# Editing a nanobody against a Leadbetterella byssophila DUF306 protein

The starting design was a 112-residue nanobody (VHH) modelled against a DUF306 domain-containing protein from Leadbetterella byssophila. All structures and binding changes described here were predicted by computation, and none was measured.

Target sequence: MRHLIFLFLGLFFFSCDEKSVTTFSELEGSWNFVGYESGYLDCPIDSVYLNITKGDKEYKVEGRAFVNLFHSTVDIGEGKSFKFGTIGSTKMAGPPELMECETAFFEQLKHISIYKLNGNRLHLTYEAKPEQSSIPPVLIFERK

Starting nanobody: EVQLVESGGGLVQAGGSLRLSCVASGITISNRDLAWYRQPPGNERDWVATIYSGRLLYADSVKGRFTVSRDNAKNTLYLQMNSLEPEDTATYYCWDFYNQIWGQGTLVTVSS

Backbone model:
């Protein structure tokens, strides 16, 4: 009963795994909308943007569509997943053409599930289903 | 500080014309997205006309009667209103999409 050598291996400070928290800091910042890759819609895009910021529990998006300001959360994950939460917006009525563009833009945001980042270009899209006759639109953003 | 100041409102008989002005300061309007809205007495603010990415857009109720334009040298947005009707009676506002700001408005009254 005479050798309790506490060779002290007990010193694993792994009680907190900071590396388990994935961050997507390369997506943070301000992004100008530059259009749809395949010319899905011909809309006047010069004032359309979004900003991605990291909040306490989730990523947040704020931006301007065609007429209205909008905000959402975004769930960004490994495997390039990218999913908007509920989109809130201001409710100004505007030109019917711009309202059509805005409605289509919000509708596409709701479907987004995938991102690609290539330098200063952010591509947002969703997976095409094998039976689908149309290619999903690709929204293209450029870093400010 | 960005400001929009509307002017040119007044009393006019039906069938008449007015030109409204919106003088901007703190911004250069030459490449801005700008609009005219109007608020009839006791009603919501309605869209009238827009210049947006070089496009000119009009509400159906004013097409062919109203023309939006700008003078970059004077930093001024215009609304030319022709063939005015009593239903055009409203306070007219200038709107800047980028800064999300209104002017103070100018009252147009169209008498029958």
């Amino acid at each position: 009963m005479r050798h309790l050598i506490f060779l002290f291996l007990g010193l694993f400070f792994f009680s907190c795994d900071e590396k388990s928290v994935t961050t997507f800091s390369e997506l943070e910042g301000s992004w100008n909308f530059v259009g749809y890759e395949s010319g899905y819609l011909d809309c006047p895009i010069d004032s359309v943007y979004l900003n991605i910021t990291k909040g306490d529990k989730e990523y947040k998006v704020e931006g301007r569509a065609f007429v209205n300001l909008f905000h959402s959360t975004v769930d960004i994950g490994e495997g390039k997943s990218f999913k908007f939460g509920t989109i809130g917006s201001t409710k100004m009525a505007g030109p019917p053409e711009l309202m059509e563009c805005e409605t289509a833009f919000f509708e596409q945001l709701k479907h987004i599930s995938i991102y690609k980042l290539n330098g200063n270009r952010l591509h947002l899209t969703y997976e095409a289903k094998p039976e689908q006759s149309s290619i999903p639109p690709v929204l293209i953003f450029e870093r400010k | 500080e960005v400001q929009l100041v509307e002017s040119g409102g007044g009393l006019v008989q039906a069938g008449g014309s007015l030109r409204l002005s919106c003088v901007a300061s703190g911004i250069t309007i030459s490449n801005r997205d700008l609009a005219w809205y109007r608020q009839p007495p006791g009603n919501e603010r309605d869209w009238v006309a827009t210049i947006y990415s070089g496009r000119l857009l009009y509400a159906d109720s004013v097409k062919g009667r109203f023309t939006v334009s700008r003078d970059n040298a004077k930093n001024t947005l215009y609304l030319q209103m022709n063939s005015l009707e009593p239903e055009d009676t409203a306070t007219y506002y200038c709107w800047d999409f980028y800064n999300q700001i209104w002017g103070q408005g100018t009252l147009v009254t169209v008498s029958s």

Residues are numbered sequentially along each chain, without an antibody numbering scheme. The nanobody sat mostly on target loops. Its framework residues Y37 and W102, along with W95 of CDR3, gathered around target M92, while its W47 lay along target G94, P95 and P96. In CDR2, T50 and L57 met target P95, Y52 reached target P44, F66 and L98, and R55 formed salt bridges with target D42 and E97. D33 of CDR1 hydrogen-bonded to target S47, and F97 and Q100 of CDR3 rested on target V67 and L69, respectively.

Each round edited the baseline, meaning the best design up to that point.

Round 1. Y52D, in CDR2, was predicted to weaken binding greatly. The tyrosine had lain against target P44, F66 and L98 and hydrogen-bonded to the F66 backbone. The variant could not be placed reliably, so its contacts were unknown. A short, charged side chain was probably a poor substitute for a ring on this nonpolar patch.

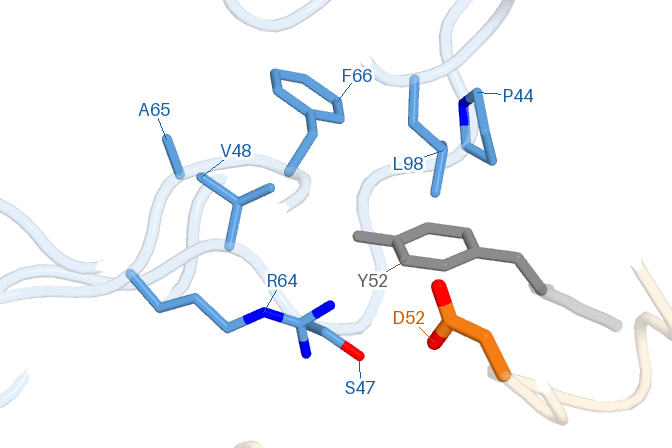
Y52D near target P44, F66 and L98, with the old side chain in gray, the new one in orange and target residues in blue. Throughout, dashed lines are the polar contacts of just the one model drawn; the text follows the consensus of the predictions, so the two can differ.

Round 2. S53L, in CDR2, was strongly disfavored by the calculation. The serine had touched target P44 and hydrogen-bonded to target D46. A leucine side chain cannot make that bond, but with no dependable model of the complex, the cause remained uncertain. The starting design stayed as the baseline.

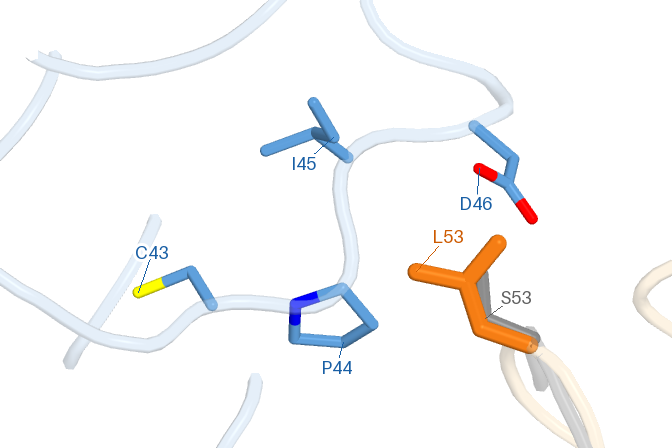
S53L laid onto the earlier design's pose, beside target P44, I45 and D46.

Round 3. T50V, in CDR2, was predicted to boost binding. Both side chains rested against target P95, so the contacts alone did not explain the gain. Valine has nearly the shape of threonine, with a methyl in place of the hydroxyl, and plausibly made a better neighbor for the nonpolar proline ring. T50V was carried forward.

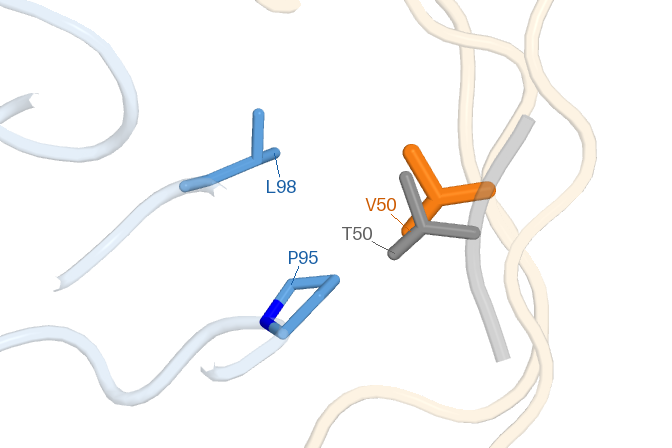
T50V with target P95 and L98.

Round 4. With F97E, in CDR3, the modelled interaction got weaker. The glutamate formed a salt bridge with target R64 but gave up the phenylalanine's contact with target V67. Elsewhere, binder Y52 moved its hydrogen bond from the backbone of target F66 to that of P44, and binder S53 gained one to target S47. The new charge pair apparently did not repay the lost hydrophobic contact, and the edit was dropped.

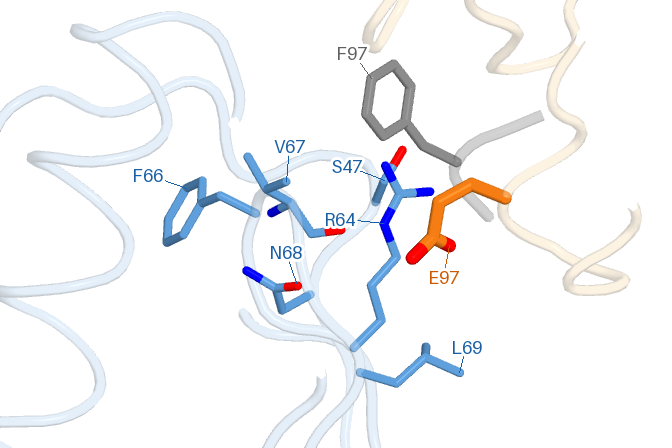
F97E with target R64, V67 and L69.

Round 5. Y98D, in CDR3, was predicted to strengthen binding. The tyrosine had only grazed target Y49 and R64, whereas the aspartate formed a salt bridge with R64. The hydrogen bonds of binder Y52 and S53 shifted as in round 4, so those shifts were unlikely to account for the opposite outcome. More probably, this position could engage the arginine without sacrificing useful packing. The baseline became T50V/Y98D.

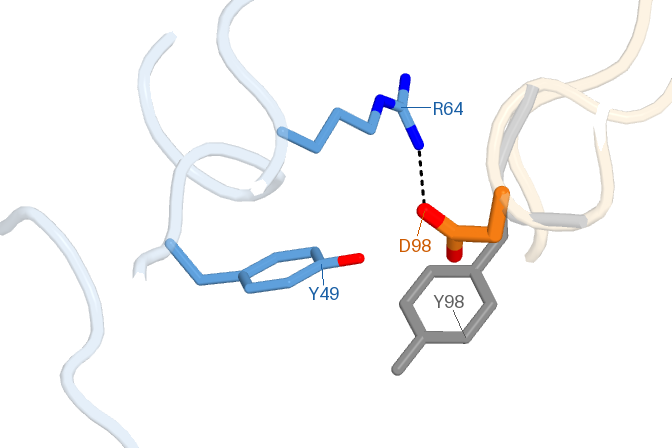
Y98D beside target Y49 and R64, with the old binder laid onto the new pose.

Round 6. Y52R was predicted to diminish binding sharply. The arginine still reached target F66 and L98 and hydrogen-bonded to the backbones of target D46 and F66. However, it lost the tyrosine's contacts with target P44 and S47 and brought a positive charge close to target R64. Together with round 1, this suggested that the site suited a neutral aromatic ring better than either charge. Binder Y52 stayed.

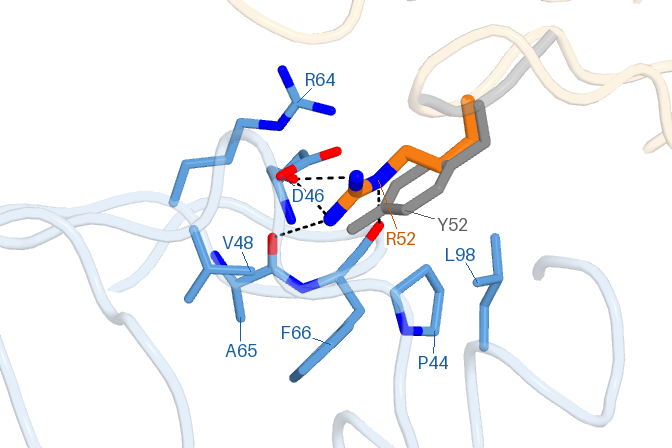
Y52R among target P44, D46, R64, F66 and L98.

Round 7. D98W made the modelled interaction much weaker. The tryptophan settled against target S47 and Y49, but the salt bridge to target R64 disappeared, as did the packing of binder D33 against that arginine. A new hydrogen bond from the backbone of binder F97 to target R64 did not compensate. Aspartate had now outperformed both tyrosine and tryptophan, implying that charge mattered more than bulk here, and it was retained.

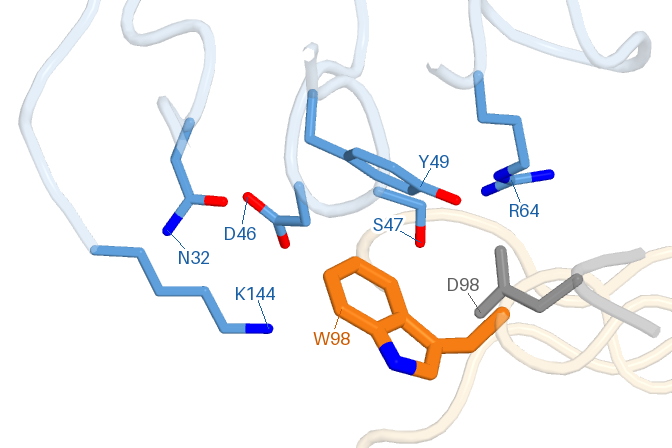
D98W with target S47, Y49 and R64.

Round 8. V50N was heavily disfavored by the calculation. Where valine had sat against target P95, asparagine scarcely reached it, and binder W47 lost its packing and hydrogen bond with target G94. Binder Q100 gained hydrogen bonds to target T90 and the V67 backbone, to no net benefit. A polar amide beside the proline probably loosened the fit along this loop. The baseline kept its valine.

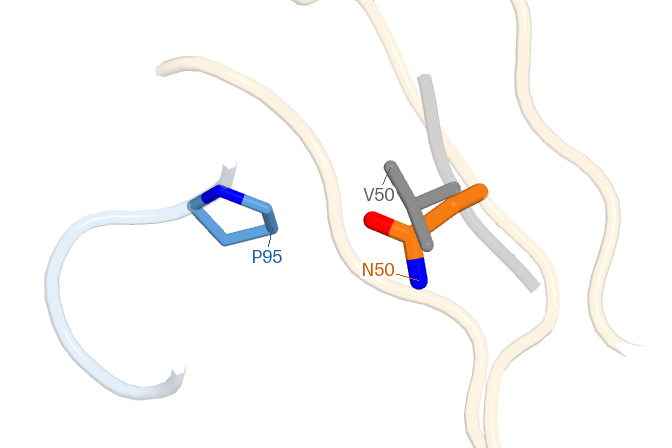
V50N next to target P95.

Round 9. L57I, in CDR2, left predicted binding about the same. Isoleucine touched target P95 and L98 just as leucine had, suggesting that this spot was insensitive to where the side chain branched. The edit was not kept.

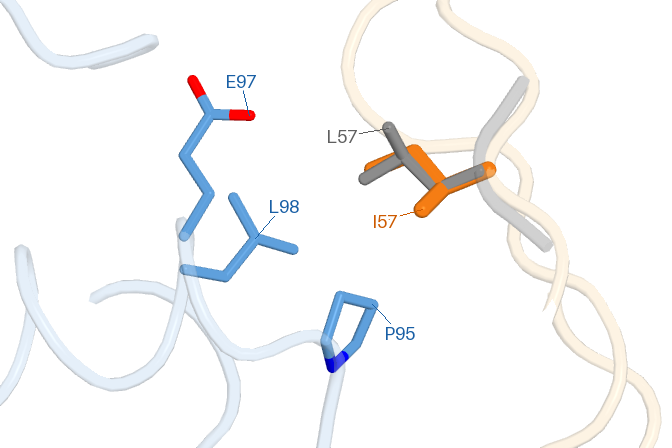
L57I with target P95, E97 and L98.

Round 10. S53L, now made on T50V/Y98D, had little effect on the modelled interaction. The leucine traded the serine's hydrogen bond to target S47 for packing against target P44 and D46, while binder Q100 gained hydrogen bonds to target T90 and the V67 backbone. The same edit had been strongly disfavored in round 2. Perhaps the intervening edits anchored the nanobody well enough to tolerate it, though the contacts did not establish this. The baseline was unchanged.

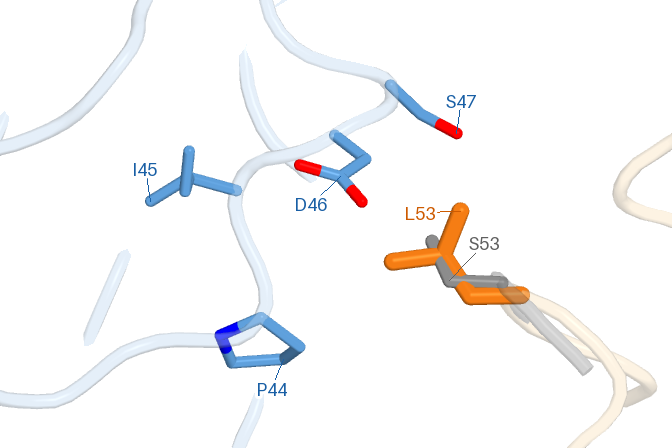
S53L with target P44, D46 and S47.

Round 11. S53V was neither favored nor disfavored by the calculation. The valine leaned on target D46, and the hydrogen bond to target S47 was lost. That bond again appeared dispensable in this background, but with nothing gained, the serine remained.

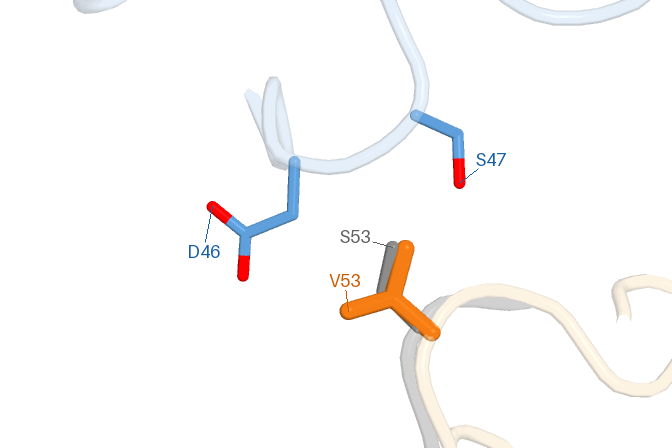
S53V beside target D46 and S47.

Round 12. L57E was predicted to leave binding essentially unchanged. The glutamate kept contact with target P95 but not L98. Binder R55 lost its salt bridge with target E97, and binder S53 came to rest against target D46. The contacts did not make clear why these losses cost so little. The edit was set aside.

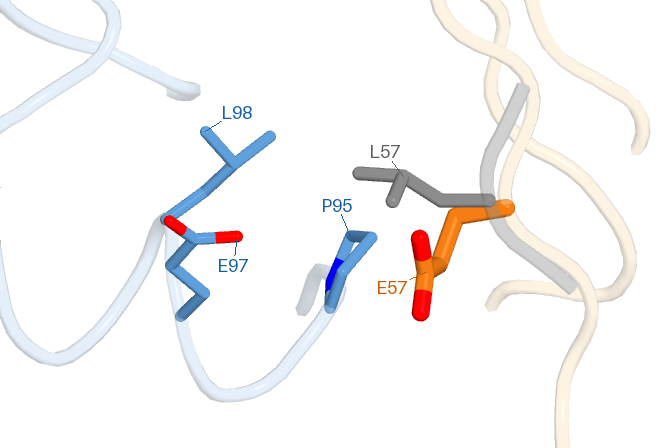
L57E with target P95, E97 and L98.

Round 13. With L57Y, the modelled interaction got stronger. The tyrosine preserved the leucine's contacts with target P95 and L98 and extended to E97 in the target helix, both lying against it and hydrogen-bonding to it. Binder R55 and S53 changed as in round 12, which pointed to the tyrosine itself as the likely source of the gain. Unlike the other residues tried here, it covered the nonpolar surface and also engaged target E97. The baseline became T50V/L57Y/Y98D.

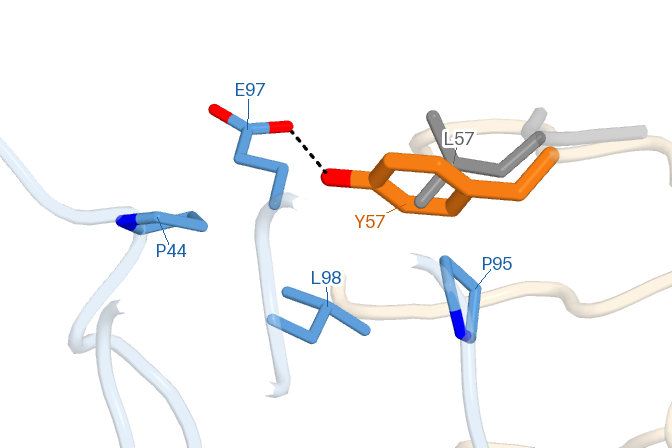
L57Y with target P44, P95, E97 and L98.

Round 14. V50Y was predicted to weaken binding. The ring reached target L98 as well as P95, and binder R55 regained its salt bridge with target E97. However, binder Y52 lost contact with target S47 and moved its hydrogen bond from target P44 back to F66, while binder S53 drew away from target D46. The larger side chain may have pushed the rest of CDR2 out of its preferred fit. Valine was retained.

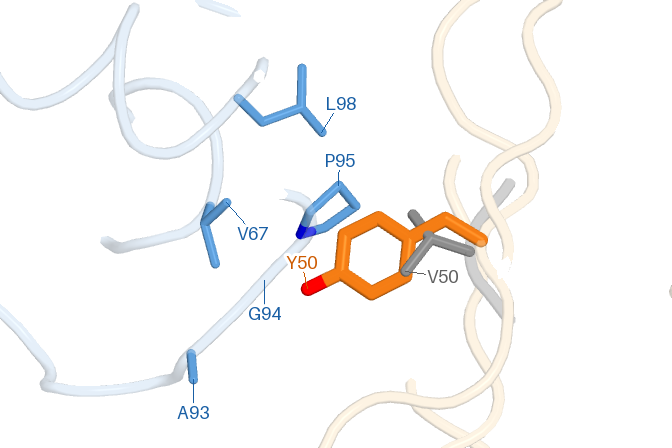
V50Y among target V67, G94, P95 and L98.

Round 15. S53G made no appreciable difference to predicted binding. The serine had rested against target D46 and hydrogen-bonded to target S47, while glycine only skimmed them. As with leucine and valine in rounds 10 and 11, this suggested that the side chain contributed little once T50V and Y98D were present. The edit was not carried forward.

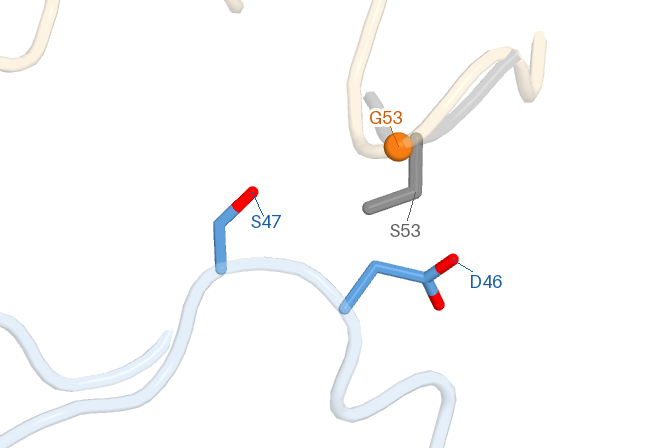
S53G beside target D46 and S47.

The best design overall was T50V/L57Y/Y98D. It had a confidently modelled interface and was predicted to bind much more strongly than the starting nanobody.

Final nanobody: EVQLVESGGGLVQAGGSLRLSCVASGITISNRDLAWYRQPPGNERDWVAVIYSGRLYYADSVKGRFTVSRDNAKNTLYLQMNSLEPEDTATYYCWDFDNQIWGQGTLVTVSS

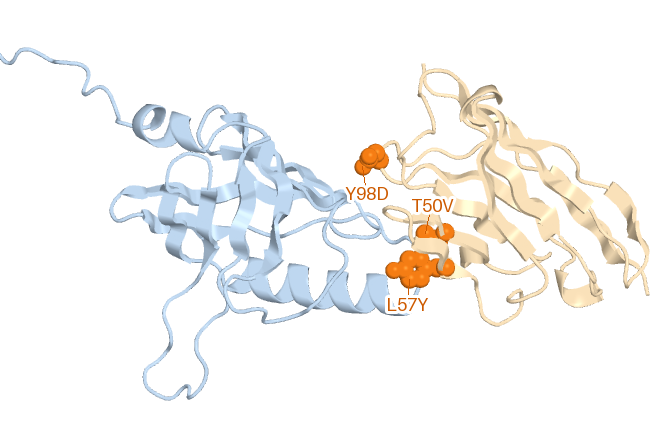
The whole final complex, with the target in pale blue, the binder in pale orange and the side chains changed by T50V/L57Y/Y98D as orange spheres.

For this target, the predictions favored well-fitted nonpolar packing, with polar partners added where they sacrificed little of it. Binder position 52 did best with tyrosine across target P44, F66 and L98. Position 50 called for a compact nonpolar side chain against target P95. Position 57 tolerated several residues but benefited from a tyrosine that reached target E97. In CDR3, the favored pair was a phenylalanine at 97 covering target V67 and an aspartate at 98, which joined binder D33 in pairing with target R64. Binder Y37, W95 and W102 around target M92, and binder W47 along the same loop, remained in the final interface, although no edit tested their importance. Binder position 53 was permissive in the improved backgrounds.

The predictions argued against a charged residue at binder position 52, a polar or bulky one at 50, a large aromatic at 98, and trading the ring at 97 for a salt bridge.